Nanobody variants against a DUF3072 domain-containing protein from Rhodobacterales

Target sequence: MPPVFSTIRPTTINGKDHTMTLEQSIDLAELQADIAFDAYLAAFDEDAHPELLDSLETEALIARSRYDDLRNQGLGH

Starting nanobody, numbered sequentially along the chain: QLQLQESGPGLVKPSETLSLTCTVSGGSVTEKYSRWGWIRQPPGKGLEWIGHIYPSGSTMYNPSLENRVTISVDTSKNQFSLKLSSVTAADTAVYYCAREAFDRRTRDLIDYRGQGTLVTVSS

This is the structural model for those sequences.
Amino acid sequence: MPPVFSTIRPTTINGKDHTMTLEQSIDLAELQADIAFDAYLAAFDEDAHPELLDSLETEALIARSRYDDLRNQGLGH
Amino acid sequence: QLQLQESGPGLVKPSETLSLTCTVSGGSVTEKYSRWGWIRQPPGKGLEWIGHIYPSGSTMYNPSLENRVTISVDTSKNQFSLKLSSVTAADTAVYYCAREAFDRRTRDLIDYRGQGTLVTVSS
Repeated sequence: MPPVFSTIRPTTINGKDHTMTLEQSIDLAELQADIAFDAYLAAFDEDAHPELLDSLETEALIARSRYDDLRNQGLGH
Repeated sequence: QLQLQESGPGLVKPSETLSLTCTVSGGSVTEKYSRWGWIRQPPGKGLEWIGHIYPSGSTMYNPSLENRVTISVDTSKNQFSLKLSSVTAADTAVYYCAREAFDRRTRDLIDYRGQGTLVTVSS
């Protein structure tokens, strides 16, 4: 059984300049990965064309990979 | 546990149709968020995607093969199949059936692949 991927959502720090912190970047990447995954599930439930399903699967995998990369960078603390 | 097993003739004559069946056990070909497909590996070469089919019946094929390929599902037998028409020696390969699925709980992409079956195209 693969371990449940534990996602910690750090508190967003308000008042910082326009440059995002690593923690804010992790939160955004997680949200983007969730949105991409949910888009795939919704399209699948609607029997979308295979080309759309393939595209959404690819987007979900890319978004997940970006989230994983950023989270691993944070754990390097 | 989910298992995939390829079956079909190991020897096919040129110009004929290669026909393979994948029998699924420990799971259902109608499972949501899954797609079922075929890949092959010619001797000494890399893996080549042939195509896949969704539970809806919709298919997607490798453009280089699409004029010759049909993938179908038989839900009553919990099987899916490959037909590749007008074969030549270039179609000699180990053929694998495969499942790709997202696990909703873990959000992981999960792959399953059969052991493969060699199909030789020869006079």

All structures and effects on binding described here come from computer modelling and have not been measured.

Q: What happens when Tyr33 in the nanobody's CDR1 is mutated to Val?

A: The mutation is predicted to weaken binding greatly. In the starting design, Tyr33 rests against the target's Leu41 and Phe44 and hydrogen bonds to Asp45. The variant cannot be placed reliably on the target, but a short, branched valine probably lacks the ring's reach, and it has no hydroxyl for the hydrogen bond.

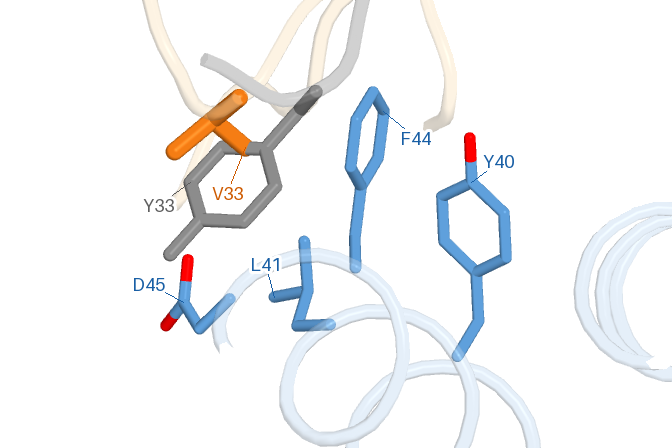
Tyr33 to Val, with the old side chain in gray, the new one in orange, and target residues Tyr40, Leu41, Phe44 and Asp45 in blue. Here and below, any dashes link polar atoms that lie close in one sampled model; only those that persist from model to model count as bonds in the text.

Q: How does Tyr33 to Arg compare with the starting design?

A: It underperforms in silico. Arginine is long and could in principle pair with the target's Asp45, but no dependable binding mode emerges. A flexible, charged chain may be a poor substitute for a flat ring beside the target's Leu41 and Phe44.

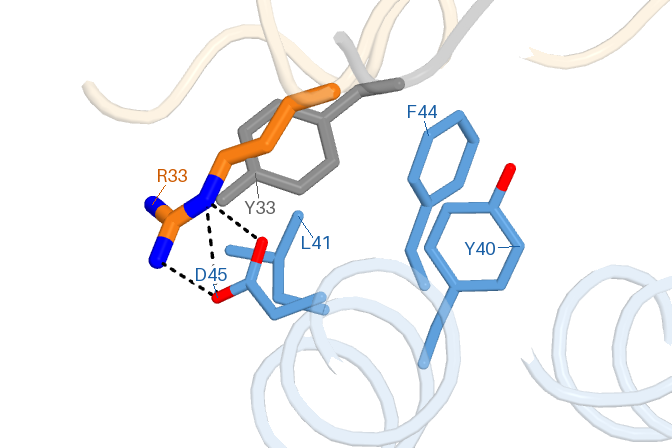
Tyr33 to Arg, beside target residues Tyr40, Leu41, Phe44 and Asp45.

Q: What does Ser58 to Val do in CDR2?

A: The modelled interface deteriorates. Ser58 lies against the target's Pro50, which might seem a suitable neighbour for a small hydrophobic group. The variant's placement is uncertain, so the contacts offer no explanation.

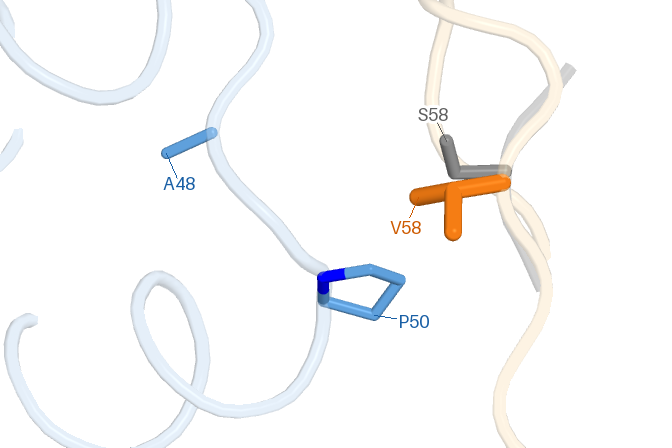
Ser58 to Val, overlaid on the earlier pose near target residues Ala48 and Pro50.

Q: And Pro55 to Tyr, in the same loop?

A: This is predicted to be strongly deleterious. Pro55 touches the target's Phe44, and where the tyrosine would sit is unresolved. Proline is compact and restricts the backbone, so replacing it may disturb both the loop's shape and its fit against that ring.

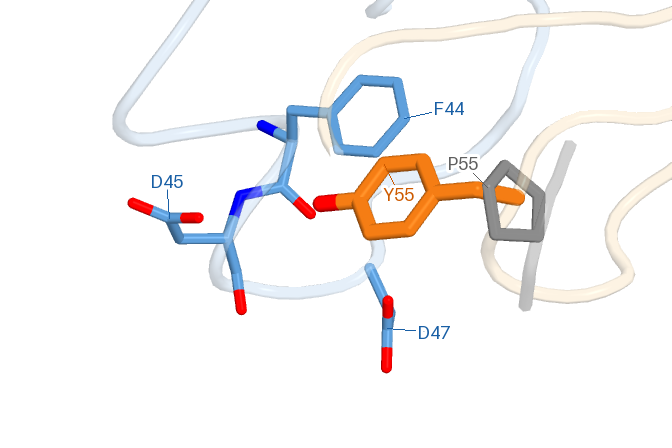
Pro55 to Tyr, overlaid on the earlier pose near target residues Phe44, Asp45 and Asp47.

Q: What if Tyr33 to Phe is combined with Leu109 to Tyr in CDR3?

A: The pair underperforms by a wide margin in silico and yields no trustworthy pose. Phenylalanine keeps the ring but lacks the hydroxyl that bonds to the target's Asp45, while tyrosine adds bulk and polarity where Leu109 meets the target's Leu61. Either mutation, or both, could be responsible.

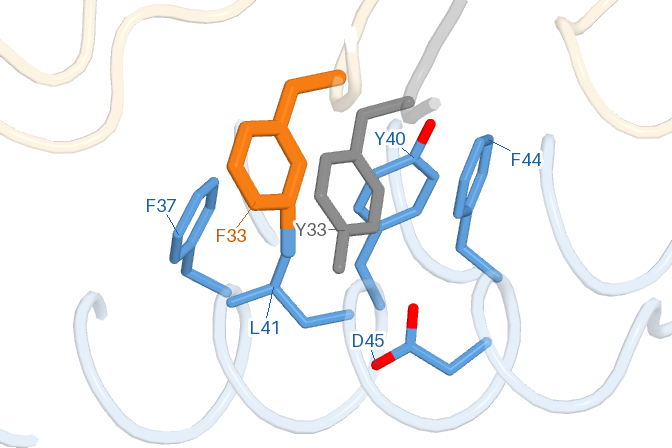
Tyr33 to Phe, with target residues Phe37, Tyr40, Leu41, Phe44 and Asp45.

Q: How does the nanobody respond to Pro55 to Ser?

A: Binding is predicted to weaken, and the bound arrangement is unclear. Serine is small, so excess bulk cannot be the whole story at this position. Together with the tyrosine design, this suggests that proline's rigidity or its nonpolar contact with the target's Phe44 matters.

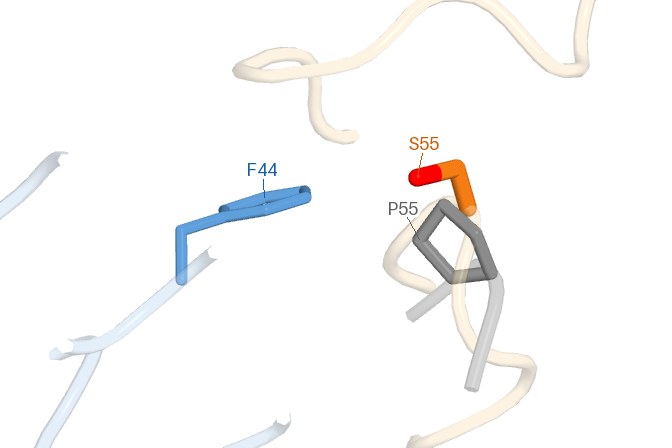
Pro55 to Ser, next to the target's Phe44.

Q: What comes of pairing Met60 to Lys in CDR2 with Leu109 to Tyr?

A: The combination is predicted to be deleterious. Met60 lies along the target's Pro50, Glu51 and Asp54, and Leu109 against its Leu61. Lysine could complement the two acids, but the model settles on no pose that would show this, and the two mutations' effects cannot be separated.

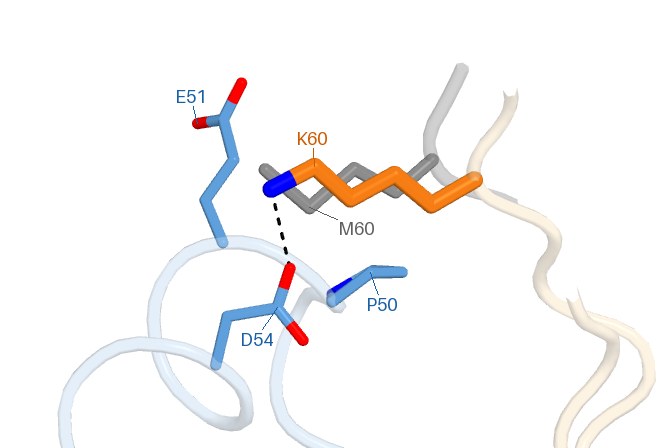
Met60 to Lys, with target residues Pro50, Glu51 and Asp54.

Q: What about Tyr33 to Asn together with Ser56 to Gly in CDR2?

A: The modelled interface deteriorates sharply, leaving the new contacts undetermined. Asparagine can hydrogen bond but offers no ring to the target's Leu41 and Phe44. Glycine removes the side chain that touches the target's Asp47 and may loosen the loop. Both losses could contribute.

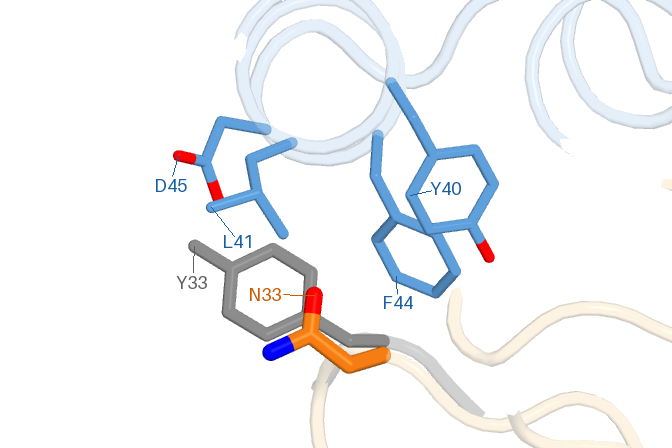
Tyr33 to Asn, overlaid on the earlier pose with target residues Tyr40, Leu41, Phe44 and Asp45.

Q: What is the effect of Met60 to Arg alone?

A: It is predicted to weaken binding, so the starting design remains the current lead. As with lysine, a positive charge near the target's Glu51 and Asp54 gives no reliable complex. Methionine's nonpolar contact with the target's Pro50 may be worth more here than charge matching.

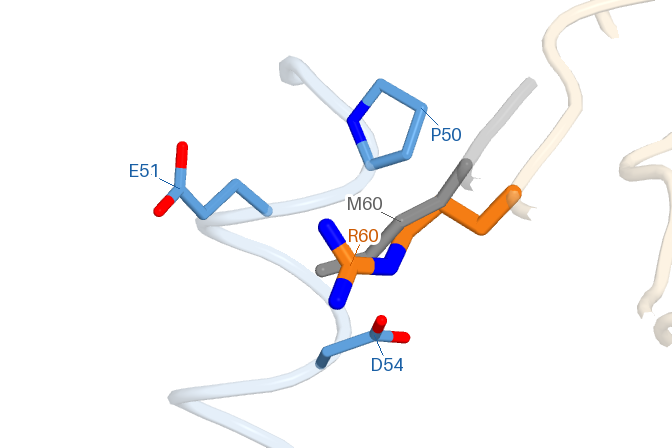
Met60 to Arg, with target residues Pro50, Glu51 and Asp54.

Q: How does a design with Ser58 to Trp and, in CDR3, Arg107 to Tyr fare?

A: It outperforms the starting design in silico and becomes the current lead, with both mutations carried forward. Trp58 keeps the contact with the target's Pro50, adds His49 and hydrogen bonds to the backbone of Asp47. Tyr107 gives up arginine's salt bridges to the target's Asp34 and Asp38, but lies against both residues and Phe37, hydrogen bonds to Asp38 and retains a backbone hydrogen bond to Arg64.

Other contacts rearrange. The nanobody's Phe102 trades the target's Tyr40 and Glu57 for Leu41, while its Asp108 and Leu109 settle against the target's Arg64 and Phe37, respectively. Its Arg35 loses a salt bridge to the target's Asp54. Broader packing may explain the gain, though this design cannot assign it to either mutation.

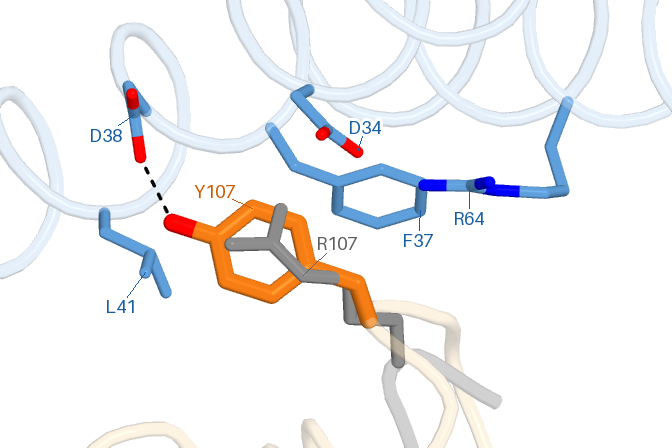
Arg107 to Tyr, among target residues Asp34, Phe37, Asp38, Leu41 and Arg64.

Q: What does Arg35 to Tyr in CDR1 do to the current lead?

A: The mutation is predicted to be beneficial, and it is kept. Arginine's salt bridge to the target's Glu57 gives way to a tyrosine that both hydrogen bonds to that glutamate and rests against it. The nanobody's Met60 also gains contact with the target's Asp54. A rigid ring with a polar tip may fit this spot more snugly than a flexible charged chain.

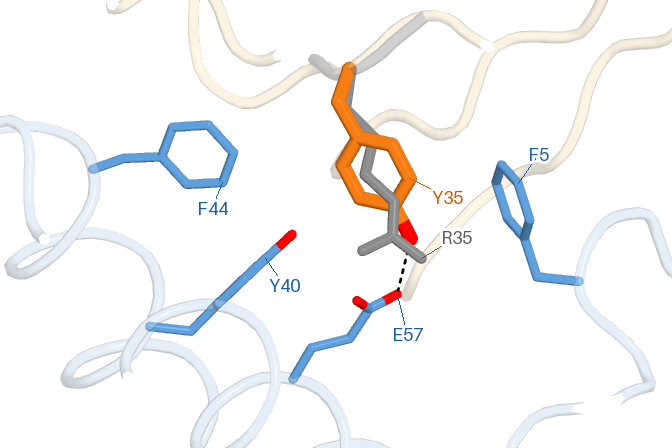
Arg35 to Tyr, with the old binder overlaid on the new pose near target residues Phe5, Tyr40, Phe44 and Glu57.

Q: With Tyr35 in place, what follows from Tyr107 to Arg?

A: The modelled interface deteriorates greatly, and Tyr107 stays. Arginine recovers the salt bridges to the target's Asp34 and Asp38, but loses the ring's packing, including that on the target's Phe37, and the backbone hydrogen bond to Arg64. In this setting, the charge pairs apparently do not make up for those losses.

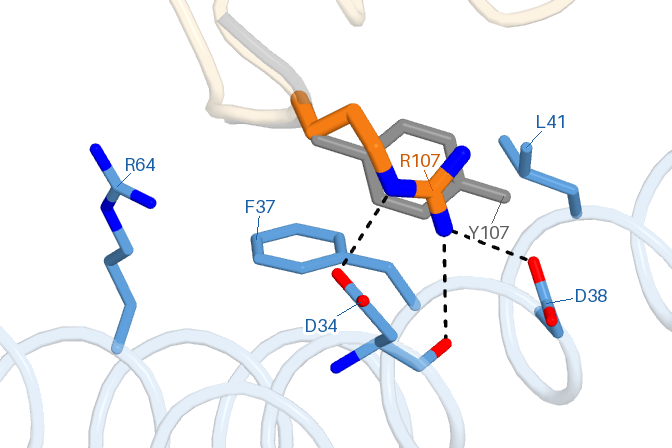
Tyr107 to Arg, among target residues Asp34, Phe37, Asp38, Leu41 and Arg64.

Q: And what follows from Trp58 to Ser?

A: This is predicted to be roughly neutral, and the current lead keeps Trp58. Tryptophan here touches the target's His49 and Pro50, whereas serine reaches only Pro50. The extra contact seems to add little, which points to Tyr107 as the likelier source of the earlier joint gain.

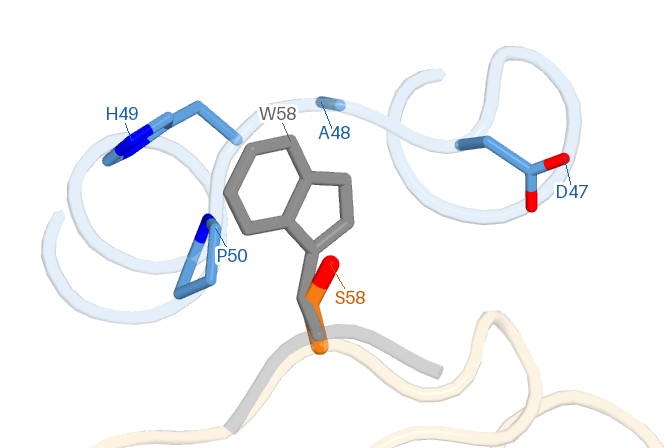
Trp58 to Ser, beside target residues Asp47, Ala48, His49 and Pro50.

Q: What happens with Tyr35 to Leu plus Asp108 to Trp in CDR3?

A: Binding is predicted to weaken greatly, and the variant has no well-defined position on the target. Leucine cannot supply tyrosine's hydrogen bond to the target's Glu57. Tryptophan removes a negative charge close to the target's Asp68, but puts a bulky ring where aspartate adjoins the positive Arg64. Each mutation's share of the loss is unknown.

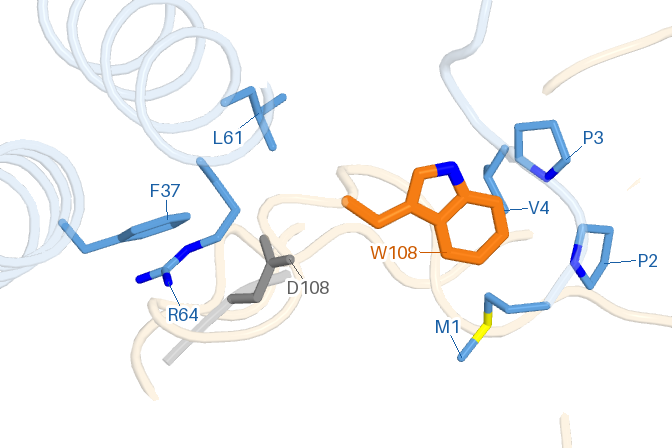
Asp108 to Trp, overlaid on the earlier pose with target residues including Phe37, Leu61 and Arg64.

Q: How about Tyr35 to Arg plus Asp108 to Glu?

A: This design underperforms badly in silico. Arg35 forms a salt bridge with the target's Glu57, but the longer Glu108 leaves the target's Arg64 and finds no steady partner. The pose shifts: the nanobody's Phe102 moves from the target's Leu41 to Tyr40, Glu57 and Ala60, and its Tyr107 loses touch with the target's Asp34. Arginine has already ranked below tyrosine at position 35, so the loss cannot be pinned on Glu108 alone.

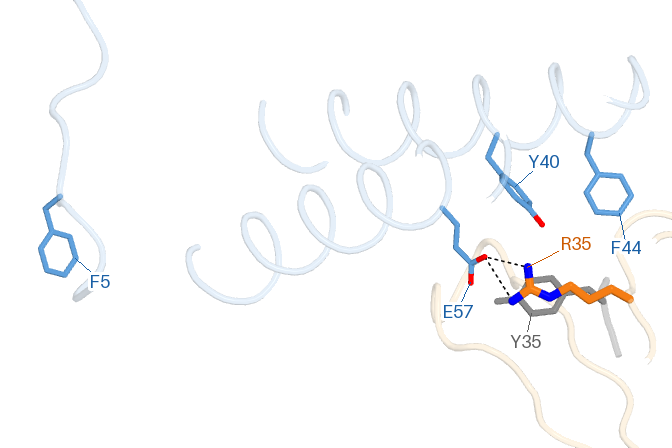
Tyr35 to Arg, with target residues Phe5, Tyr40, Phe44 and Glu57.

Q: What is the effect of Glu100 to Arg in CDR3?

A: It is predicted to strengthen binding, and this design becomes the current lead. Glu100 holds a negative charge close to the target's Glu57, whereas arginine forms a salt bridge with it. Turning repulsion into attraction is the likely reason for the gain, with the nanobody's Tyr35 still bonded to the same glutamate.

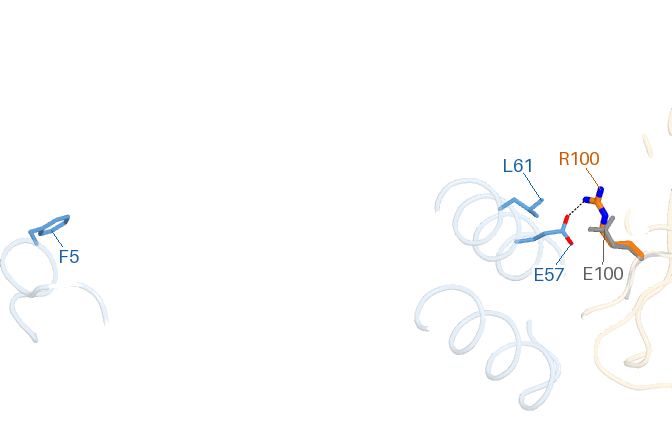
Glu100 to Arg, near target residues Phe5, Glu57 and Leu61.

Q: What do Tyr33 to Arg and Tyr35 to Lys do together?

A: They are predicted to be deleterious, and both tyrosines stay. Arg33 forms a salt bridge with the target's Asp45 and still touches Leu41, but no longer Phe44. Lys35 pairs with the target's Glu57. Elsewhere, the nanobody's Asp108 gains a salt bridge to the target's Arg64, its Tyr107 loses the backbone bond to that residue, and its Lys32 loses a salt bridge to the target's Asp45. Arg33 may simply displace Lys32, so the design seems to give up ring packing for little return.

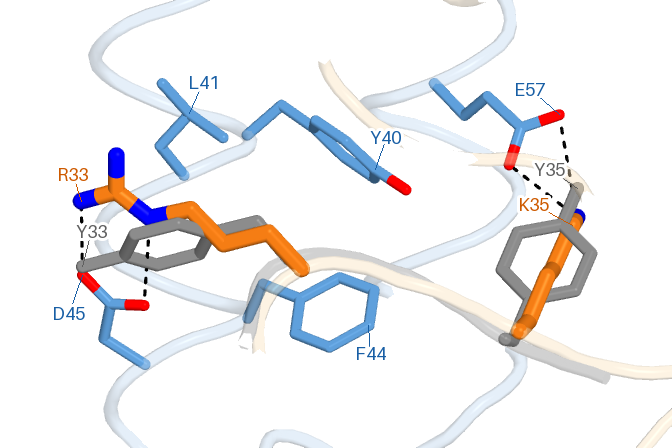
Tyr33 to Arg and Tyr35 to Lys, with target residues Tyr40, Leu41, Phe44, Asp45 and Glu57.

Q: With Arg100 in place, what follows from Tyr107 to Arg?

A: Here the mutation is predicted to be about neutral, and the current lead keeps Tyr107. Arginine again exchanges ring packing for salt bridges to the target's Asp34 and Asp38. This time the backbone hydrogen bond to the target's Arg64 survives, and Arg64 also gains a backbone hydrogen bond with the nanobody's Thr106 and a salt bridge with its Asp108. That support may explain why a previously costly mutation is now tolerated.

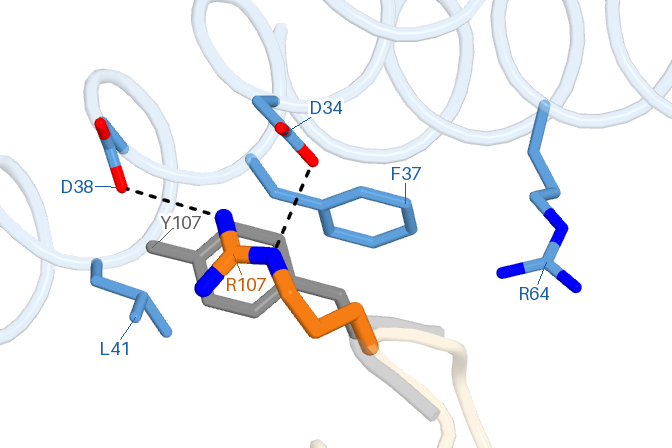
Tyr107 to Arg, with target residues Asp34, Phe37, Asp38, Leu41 and Arg64.

Q: Which design ranks highest overall?

A: It is the one carrying Arg35 to Tyr, Ser58 to Trp, Glu100 to Arg and Arg107 to Tyr. It far outperforms the starting design in silico, and its interface is modelled with confidence.

Its sequence is: QLQLQESGPGLVKPSETLSLTCTVSGGSVTEKYSYWGWIRQPPGKGLEWIGHIYPSGWTMYNPSLENRVTISVDTSKNQFSLKLSSVTAADTAVYYCARRAFDRRTYDLIDYRGQGTLVTVSS

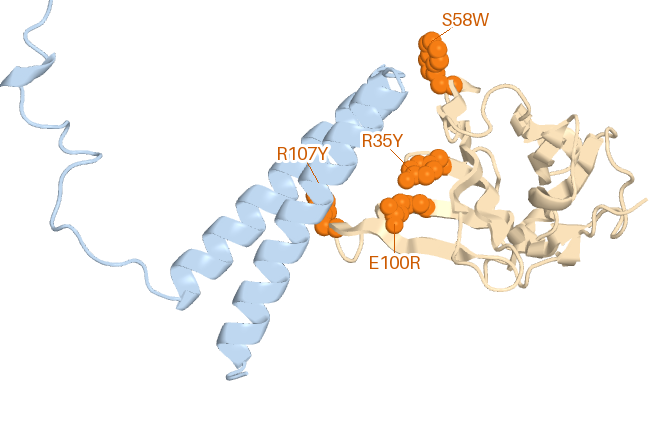
The whole complex, with the target in pale blue, the nanobody in pale orange and the side chains that differ from the start as orange spheres.

Q: What does this target want from a binder?

A: The predictions favor rings and nonpolar side chains against its helices, with polar groups that meet the neighbouring acids. In the nanobody, Tyr33, Tyr54 and Pro55 gather around the target's Phe44, while Phe102, Tyr107 and Leu109 cover the target's Phe37. The target's Asp45 is met by the nanobody's Lys32 and Tyr33, and its Glu57 is best served by tyrosine at position 35 and arginine at 100. Tyrosine is the more dependable choice at 107, where arginine matches it only in the design with Arg100. Position 58 accepts tryptophan or serine but disfavors valine, and methionine is preferred over arginine at 60.

The predictions argue against replacing the nanobody's Tyr33 or Pro55, and against leaving an acid beside the target's Glu57. They also discourage adding positive charge merely because the target is acidic: it helps where it replaces a repulsion, but tends to hurt where it displaces a well-packed side chain.